# Mutating an antibody Fv against the GTE9 NET domain

The target was the NET domain of transcription factor GTE9 from Arabidopsis thaliana.

Target sequence: ENVVDPAKRVMTDEDRLKLGKDLESLTEFPAQLINFLRDHNSNEGGIGDDEIEIDINDLSDHALFQLRDLLDEHLREIQNKK

Starting Fv, with each chain numbered sequentially: VH: QVQLQESGPGLVKPSETLSLTCTVSGFDVSIVFGHWVRQAPGKGLEWLGVITEKGKTSYNTPFTSRLTISVDTSKNQFSLKLSSVTAADTAVYYCARDEALVLDHWGQGTLVTVSS VL: EIVLTQSPDFQSVTPKEKVTITCRASQSVGNSLHWYQQKPDQSPKLLIKHASTLESGIPSRFSGSGSGTDFTLTINSLEAEDAATYYCQQSYERPYTFGQGTKLEIK

Modelled complex:
């Protein structure tokens, strides 16, 4: 494992915990984040429009990094609106 | 190196089915979503739909009755079928990769002409 | 569906000048607004993602700003190679939609 392919990055347990805490800290979820989670879950779905089920253990590591990026962009947007 | 390449017939007769395949390299379709976008000559871009690696699809409203997008993870491909075509379906068809809700890589496009 | 309206539709510009293109969404899209450049006979190329984040490999003369409904793409010192059609696109909700495009030509 001398070189990590960026598309094959591994998200550590600590990274998952931080991601989960940041998701839980949101007072509102933007539609694009809800749709991302919905699209990455199985066909049975696990995310309702009014409630966000955070089941990040069902996502691939690549999807988790995508989610991290989307969440960071959203958190920056919230910060800038203060 | 992420690359996408569209392939399929460039000429389709009216009322028949337009069929295209997007072959992806440098990345697995198994961990990202595939999109189709088209552009009629001299016109703007029109989003057609998306497929996940698990086969879940979402189509633009005008196409829900005619469009089928499918994925073959073993071949690293996803495909488009558009049935009952007319001259209005003449366009350049692009496939594109979705990375964090952004179409960050696109194929070169393939012109499909619908003509008798 | 969310309609994106660009302005202007067309602009003839002199090299080294500053160019501003706007995109107005019919409802808020947060920062889920992206900009693409398309040169004749080529596929679109991503320039700016999430309203203001410059894509890797894109020259720094390109920048994006805005959130919600009003967005701007800026080319701070236009080069001849920037002659192209520019599109905004939202990924806030399905169906994804594009603006009608802004064509830039060099005088």
């Amino acid at each position: 494992e001398n070189v990590v392919d960026p598309a094959k990055r591994v998200m550590t347990d600590e990274d998952r915990l931080k991601l989960g805490k940041d998701l839980e800290s949101l007072t509102e979820f933007p539609a694009q984040l809800i749709n991302f989670l919905r699209d990455h879950n199985s066909n049975e779905g696990g995310i309702g429009d009014d409630e966000i089920e955070i089941d990040i253990n069902d996502l691939s590591d690549h999807a988790l990094f995508q989610l991290r990026d989307l969440l960071d962009e959203h958190l920056r947007e919230i910060q800038n609106k203060k | 190196q992420v690359q996408l390449q569209e392939s399929g017939p460039g000429l389709v007769k009216p009322s028949e089915t337009l069929s295209l395949t997007c072959t992806v390299s440098g990345f697995d379709v198994s961990i990202v979503f595939g999109h189709w976008v088209r552009q009629a000559p001299g016109k703007g871009l029109e989003w057609l739909g998306v497929i996940t690696e698990k086969g879940k699809t979402s189509y633009n409203t005008p196409f829900t009755s005619r469009l089928t997008i499918s994925v073959d993870t073993s071949k690293n491909q996803f495909s488009l079928k558009l049935s009952s075509v007319t001259a209005a379906d003449t366009a350049v068809y692009y496939c594109a990769r979705d990375e964090a809700l952004v179409l960050d890589h696109w194929g070169q496009g393939t012109l499909v002409t619908v003509s008798s | 569906e969310i309609v994106l309206t660009q302005s202007p539709d067309f602009q003839s510009v002199t090299p080294k000048e500053k160019v501003t293109i706007t995109c107005r969404a019919s409802q808020s899209v947060g920062n889920s607004l992206h900009w693409y450049q398309q040169k004749p006979d080529q596929s679109p190329k991503l320039l700016i993602k999430h309203a203001s984040t410059l894509e890797s490999g894109i020259p720094s003369r390109f920048s994006g700003s805005g959130s919600g409904t009003d967005f701007t793409l800026t080319i701070n010192s236009l080069e001849a190679e920037d002659a192209a059609t520019y599109y905004c696109q939202q990924s806030y909700e399905r169906p994804y939609t594009f603006g009608q495009g802004t064509k830039l030509e060099i005088k």

All structures and outcomes here were computed from predicted interfaces, not measured.

## VH E99Y + VL Y92L

Combining VH E99Y with VL Y92L made predicted binding far stronger. VH Glu99 had hydrogen-bonded to target His62 and rested against Gln66. The tyrosine kept Gln66, reached target Pro6, Ala7 and Asp69, and hydrogen-bonded to Arg9 and Asp69. VL Leu92 still lay against target Ala31 and Gln32, but its backbone hydrogen bond moved from Gln32 to Asn35. This variant became the template for subsequent mutations.

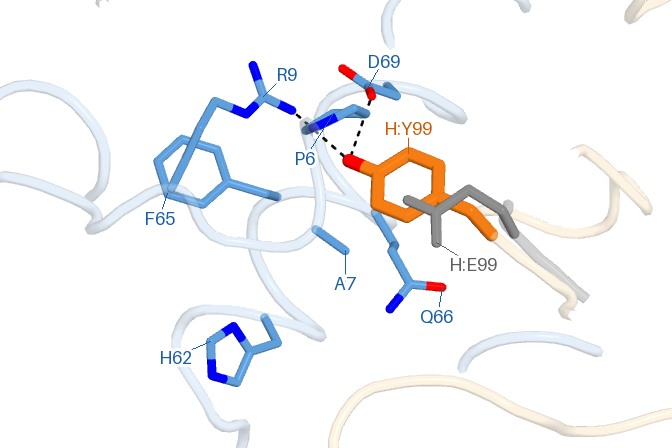
VH E99Y, old side chain gray and new orange, with target residues including Arg9, His62, Gln66 and Asp69 in blue. In every panel, a dashed line is a polar contact in that particular model; the discussion ignores those that don't recur across predictions.

## VH A100V

VH A100V scored far below the template and was dropped. Valine preserved alanine's backbone hydrogen bond to target Gln66 and its packing against Gln66 and Leu70. It also touched target Asp69, which VH Tyr99 stopped packing against. The valine may have disturbed its neighbor, though the contacts hardly explain so large a loss.

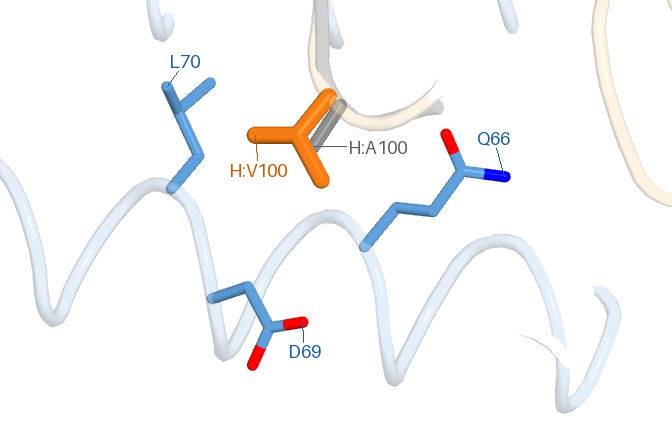
VH A100V beside target Gln66, Asp69 and Leu70.

## VL L92Y

Restoring tyrosine with VL L92Y slightly weakened the modelled interaction, so leucine stayed. Tyrosine retained the contact with target Ala31 and the backbone bond to Asn35, but lost Gln32, as did VH Leu101. So small a difference suggested that VH E99Y had supplied most of the earlier gain.

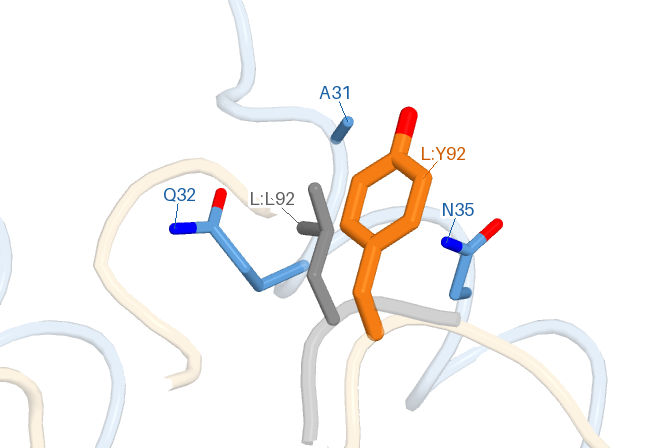
VL L92Y with target Ala31, Gln32 and Asn35.

## VH L101F

The VH L101F variant was slightly superior by the score and became the template. Leucine had sat against target Gln32, Phe36 and Leu70. Phenylalanine kept these and added Asn35, while VL Ser32 regained a hydrogen bond to target Gln32. The broader ring probably covered this helical surface a little more fully.

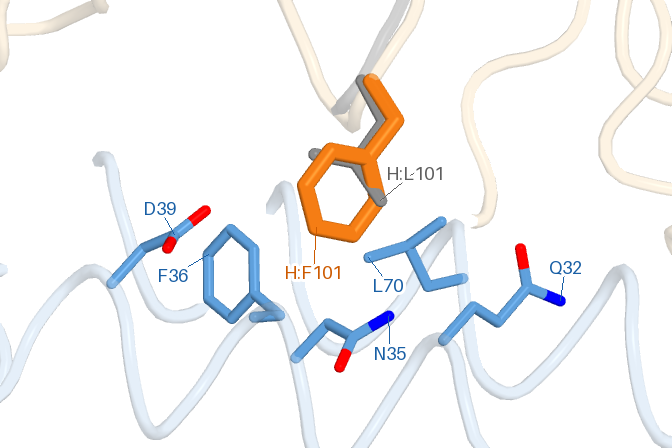
VH L101F among target Gln32, Asn35, Phe36, Asp39 and Leu70.

## VH F33T + VL H50K + VL S52Y

Together, VH F33T + VL H50K + VL S52Y were predicted to strengthen binding, and all were carried forward. VL Lys50 formed a salt bridge with target Glu73, which histidine had simply rested against. VL Tyr52 lost serine's hydrogen bond to target Arg76 and found no lasting partner.

VH Thr33 only grazed target His40, where phenylalanine had covered Asp39 and His40. The binder shifted, and VH Thr52 took up contact with both. The new charge pair looked favorable, but no mutation was tested alone.

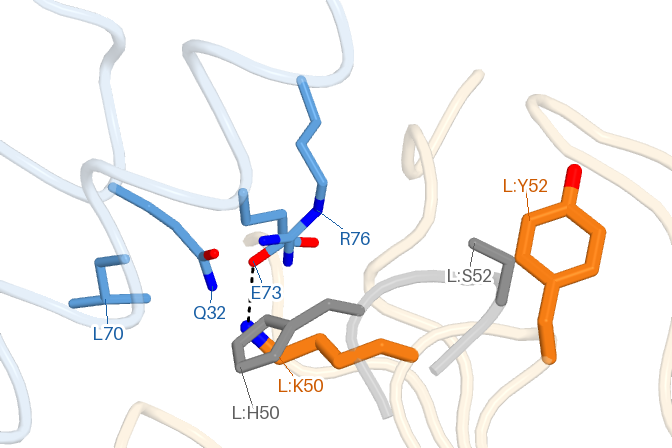
VL H50K + VL S52Y near target Gln32, Leu70, Glu73 and Arg76.

## VH F101L + VL K50H

The double reversion VH F101L + VL K50H scored about level with the template, which was retained. VH Leu101 held target Gln32 and Leu70 but gave up Asn35 and Phe36. VL His50 replaced the salt bridge to target Glu73 with simple packing. Neither the phenyl ring nor the charge pair seemed essential, although new contacts elsewhere may have compensated.

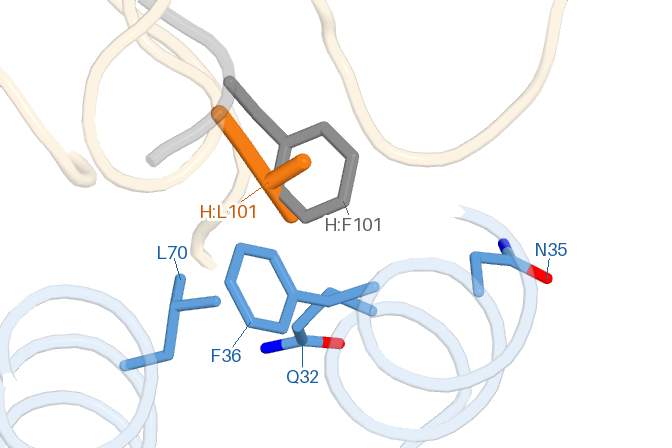
VH F101L with target Gln32, Asn35, Phe36 and Leu70.

## VH Y99Q

Predicted binding was weaker with VH Y99Q, so tyrosine remained. In this template, the ring lay against target His62 and Gln66, and the residue hydrogen-bonded to Asp69. Glutamine offered only a hydrogen bond to target His62, as the starting glutamate had also made. A polar group apparently could not replace tyrosine's combination of flat surface and reach.

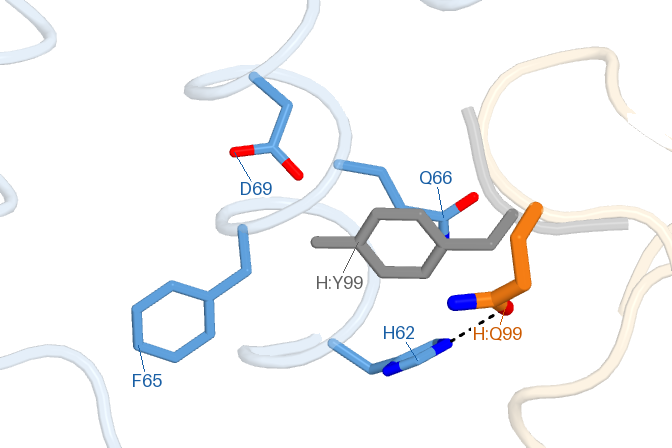
VH Y99Q beside target His62, Phe65, Gln66 and Asp69.

## VL S32L

VL S32L left the modelled interaction essentially unchanged and was not adopted. In CDR-L1, serine's hydrogen bond to target Gln32 gave way to leucine packing against the same residue, and the backbone of VL Ser91 lost its bond there too. Added nonpolar contact may have offset the lost polar ones.

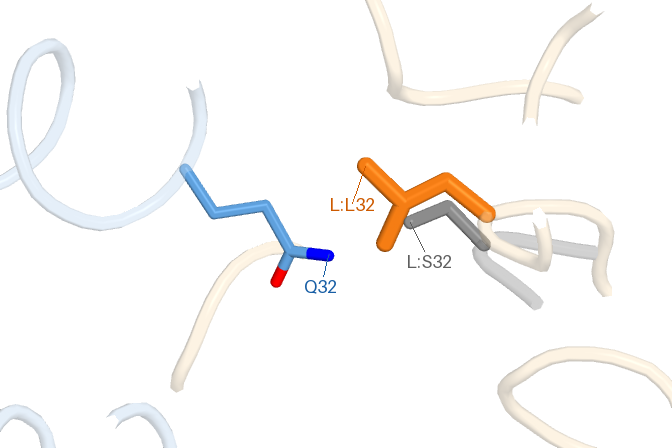
VL S32L next to target Gln32.

## VH F27R + I31T + F101I

The VH F27R + I31T + F101I variant was far inferior by the score and was discarded. In CDR-H1, VH Phe27 and VH Ile31 had both leaned on target His62. Arginine hydrogen-bonded to it instead, while threonine kept the packing and added a backbone bond. VH Ile101 lost target Asn35 and Phe36, but leucine had shed the same contacts without an overall penalty. Reduced hydrophobic cover on target His62 may therefore have contributed.

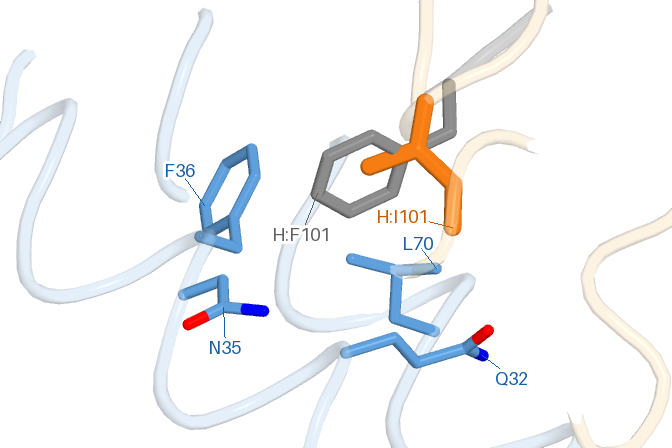
VH F101I among target Gln32, Asn35, Phe36 and Leu70.

## VH T33Y + T52R + K54H

With VH T33Y + T52R + K54H, the modelled interaction got weaker, and the template stood. VH Tyr33 contacted target Asp39 and His40 and hydrogen-bonded to Asp39. VH Arg52 gained a salt bridge to that aspartate but lost threonine's contact with target His40. VH His54 had no stable partner, whereas lysine had bonded to the backbones of target His40 and Asp58. VH Lys56 also lost its bonds to the target backbone. These CDR-H2 losses plausibly outweighed the gains.

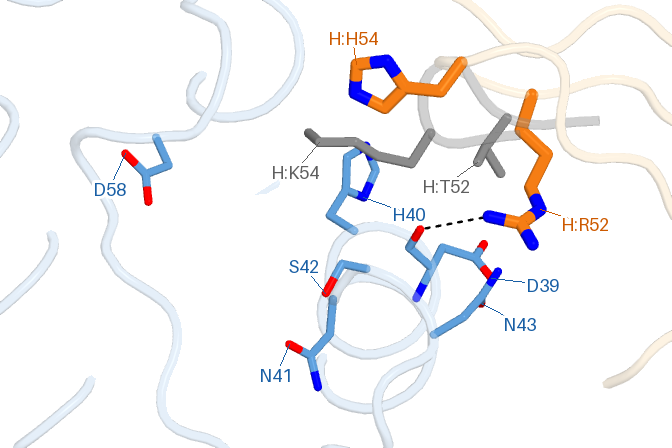
VH T52R + K54H near target Asp39, His40, Asn41 and Asp58.

## VH A100Y

VH A100Y was predicted to weaken binding greatly and was rejected. Alanine's backbone bond to target Gln66 and its contact with Leu70 disappeared. Tyrosine instead hydrogen-bonded to target Arg9 and lay against Phe65. The binder moved, and VH Ile31 and VH Tyr99 lost their packing with target His62 and Gln66, respectively. The ring probably could not fit where the methyl group had sat.

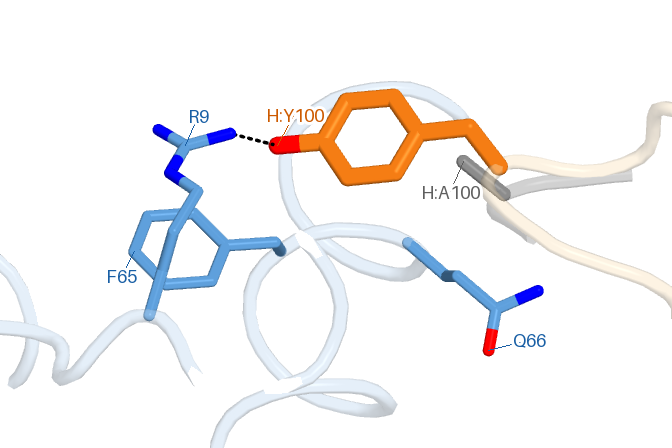
VH A100Y with target Arg9, Phe65 and Gln66, the old binder overlaid on the new pose.

## VH K54T + D98Y + F101S

VH K54T + D98Y + F101S scored far below the template and went no further. No reliable binding arrangement emerged, so the new contacts were unknown. The mutations removed VH Lys54, which had reached target His40 and Asp58, and VH Phe101, which had covered the patch around target Phe36. VH Asp98 had merely brushed target Gln66. Shortening well-engaged side chains was a plausible cause, but the effects could not be separated.

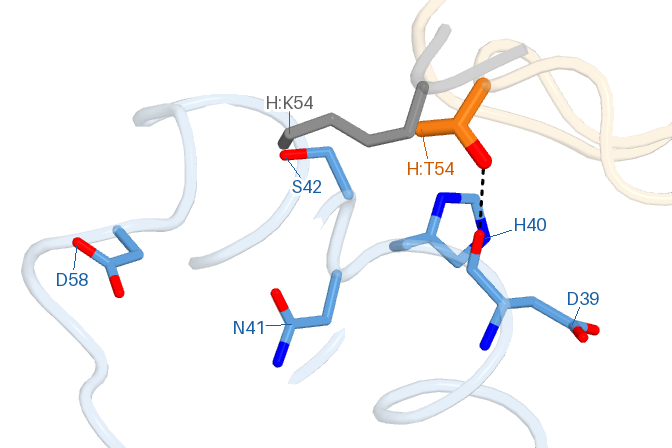
VH K54T near target Asp39, His40, Asn41, Ser42 and Asp58.

## VH I31L + Y99N

The pair VH I31L + Y99N gave weaker predicted binding and was set aside. VH Leu31 met target His62 as isoleucine had. VH Asn99, however, only skimmed target Gln66, losing tyrosine's contact with His62 and its bond to Asp69. This echoed the glutamine result and pointed to the missing tyrosine as the likelier cause.

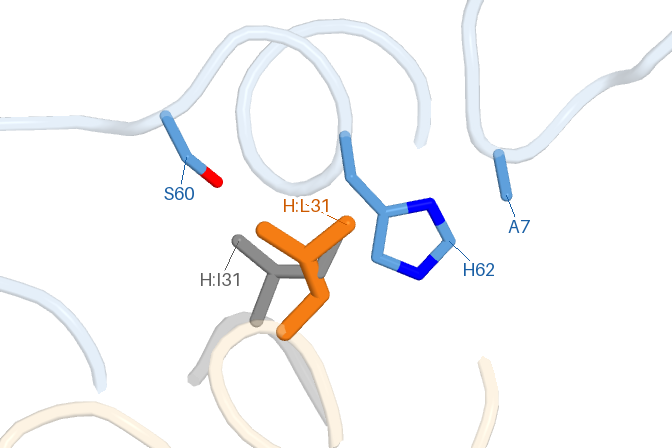
VH I31L beside target Ala7, Ser60 and His62.

## VH I31Y + T52H + F101H

Predicted binding held about steady with VH I31Y + T52H + F101H, and the template was kept. VH Tyr31 contacted target Ser60 as well as His62. VH His52 hydrogen-bonded to target Asp39 but lacked threonine's contact with His40. VH His101 retained target Gln32 and Leu70 while losing Asn35 and Phe36. Meanwhile, VH Lys54 left target His40 and formed a salt bridge with Asp58. Gains and losses appeared to cancel.

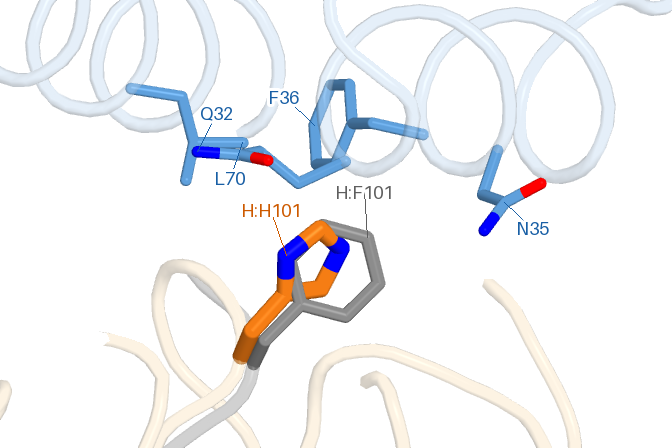
VH F101H with target Gln32, Asn35, Phe36 and Leu70.

## VH A100T + VL K50N

VH A100T + VL K50N roughly matched the template by the score and did not replace it. VH Thr100 kept the backbone bond to target Gln66 and packed against Gln66 and Leu70. VL Asn50 lost the salt bridge to target Glu73, which hydrogen-bonded to VL Tyr52 instead. Threonine is close to valine in shape, so size alone could not explain valine's penalty. Polarity or the different surrounding sequence may have mattered.

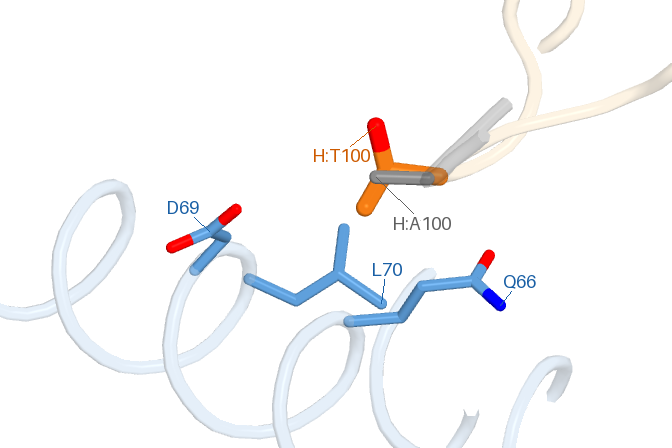
VH A100T beside target Gln66, Asp69 and Leu70.

## The resulting design

The best design carried VH F33T + E99Y + L101F and VL H50K + S52Y + Y92L. It scored far above the start, and its interface was predicted with confidence.

Final sequence: VH: QVQLQESGPGLVKPSETLSLTCTVSGFDVSIVTGHWVRQAPGKGLEWLGVITEKGKTSYNTPFTSRLTISVDTSKNQFSLKLSSVTAADTAVYYCARDYAFVLDHWGQGTLVTVSS VL: EIVLTQSPDFQSVTPKEKVTITCRASQSVGNSLHWYQQKPDQSPKLLIKKAYTLESGIPSRFSGSGSGTDFTLTINSLEAEDAATYYCQQSLERPYTFGQGTKLEIK

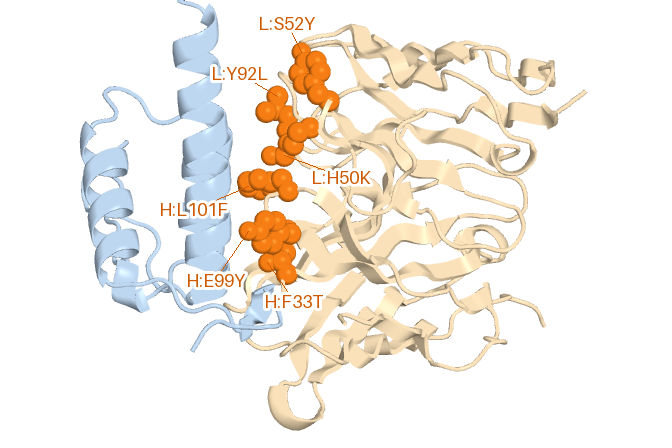
The final complex, target pale blue and binder pale orange, with side chains that differ from the start as orange spheres.

## What this target wants from a binder

The predictions favored an interface centered on CDR-H3. The clearest preference was tyrosine at VH 99, lying against target His62 and Gln66 and bonding to Asp69. Alanine suited VH 100, with its backbone bonded to target Gln66, although threonine was tolerated in one combination. At VH 101, phenylalanine had a slight edge over leucine on target Gln32, Asn35, Phe36 and Leu70.

Around that center, where evidence came mostly from combined mutations, the favored design placed hydrophobic VH 27 and VH 31 against target His62. VH Thr52, VH Lys54 and VH Lys56 bonded to the target backbone from Arg38 to Asn41. Leucine was slightly preferred at VL 92. VL Lys50 paired with target Glu73 but appeared replaceable, while VL Arg94, paired with target Asp39, was never varied.

The predictions argued against glutamate, glutamine or asparagine at VH 99, and against valine or tyrosine at VH 100. They also disfavored the combinations that replaced VH Lys54 or made VH 27 and VH 31 polar, even where new hydrogen bonds or a salt bridge formed.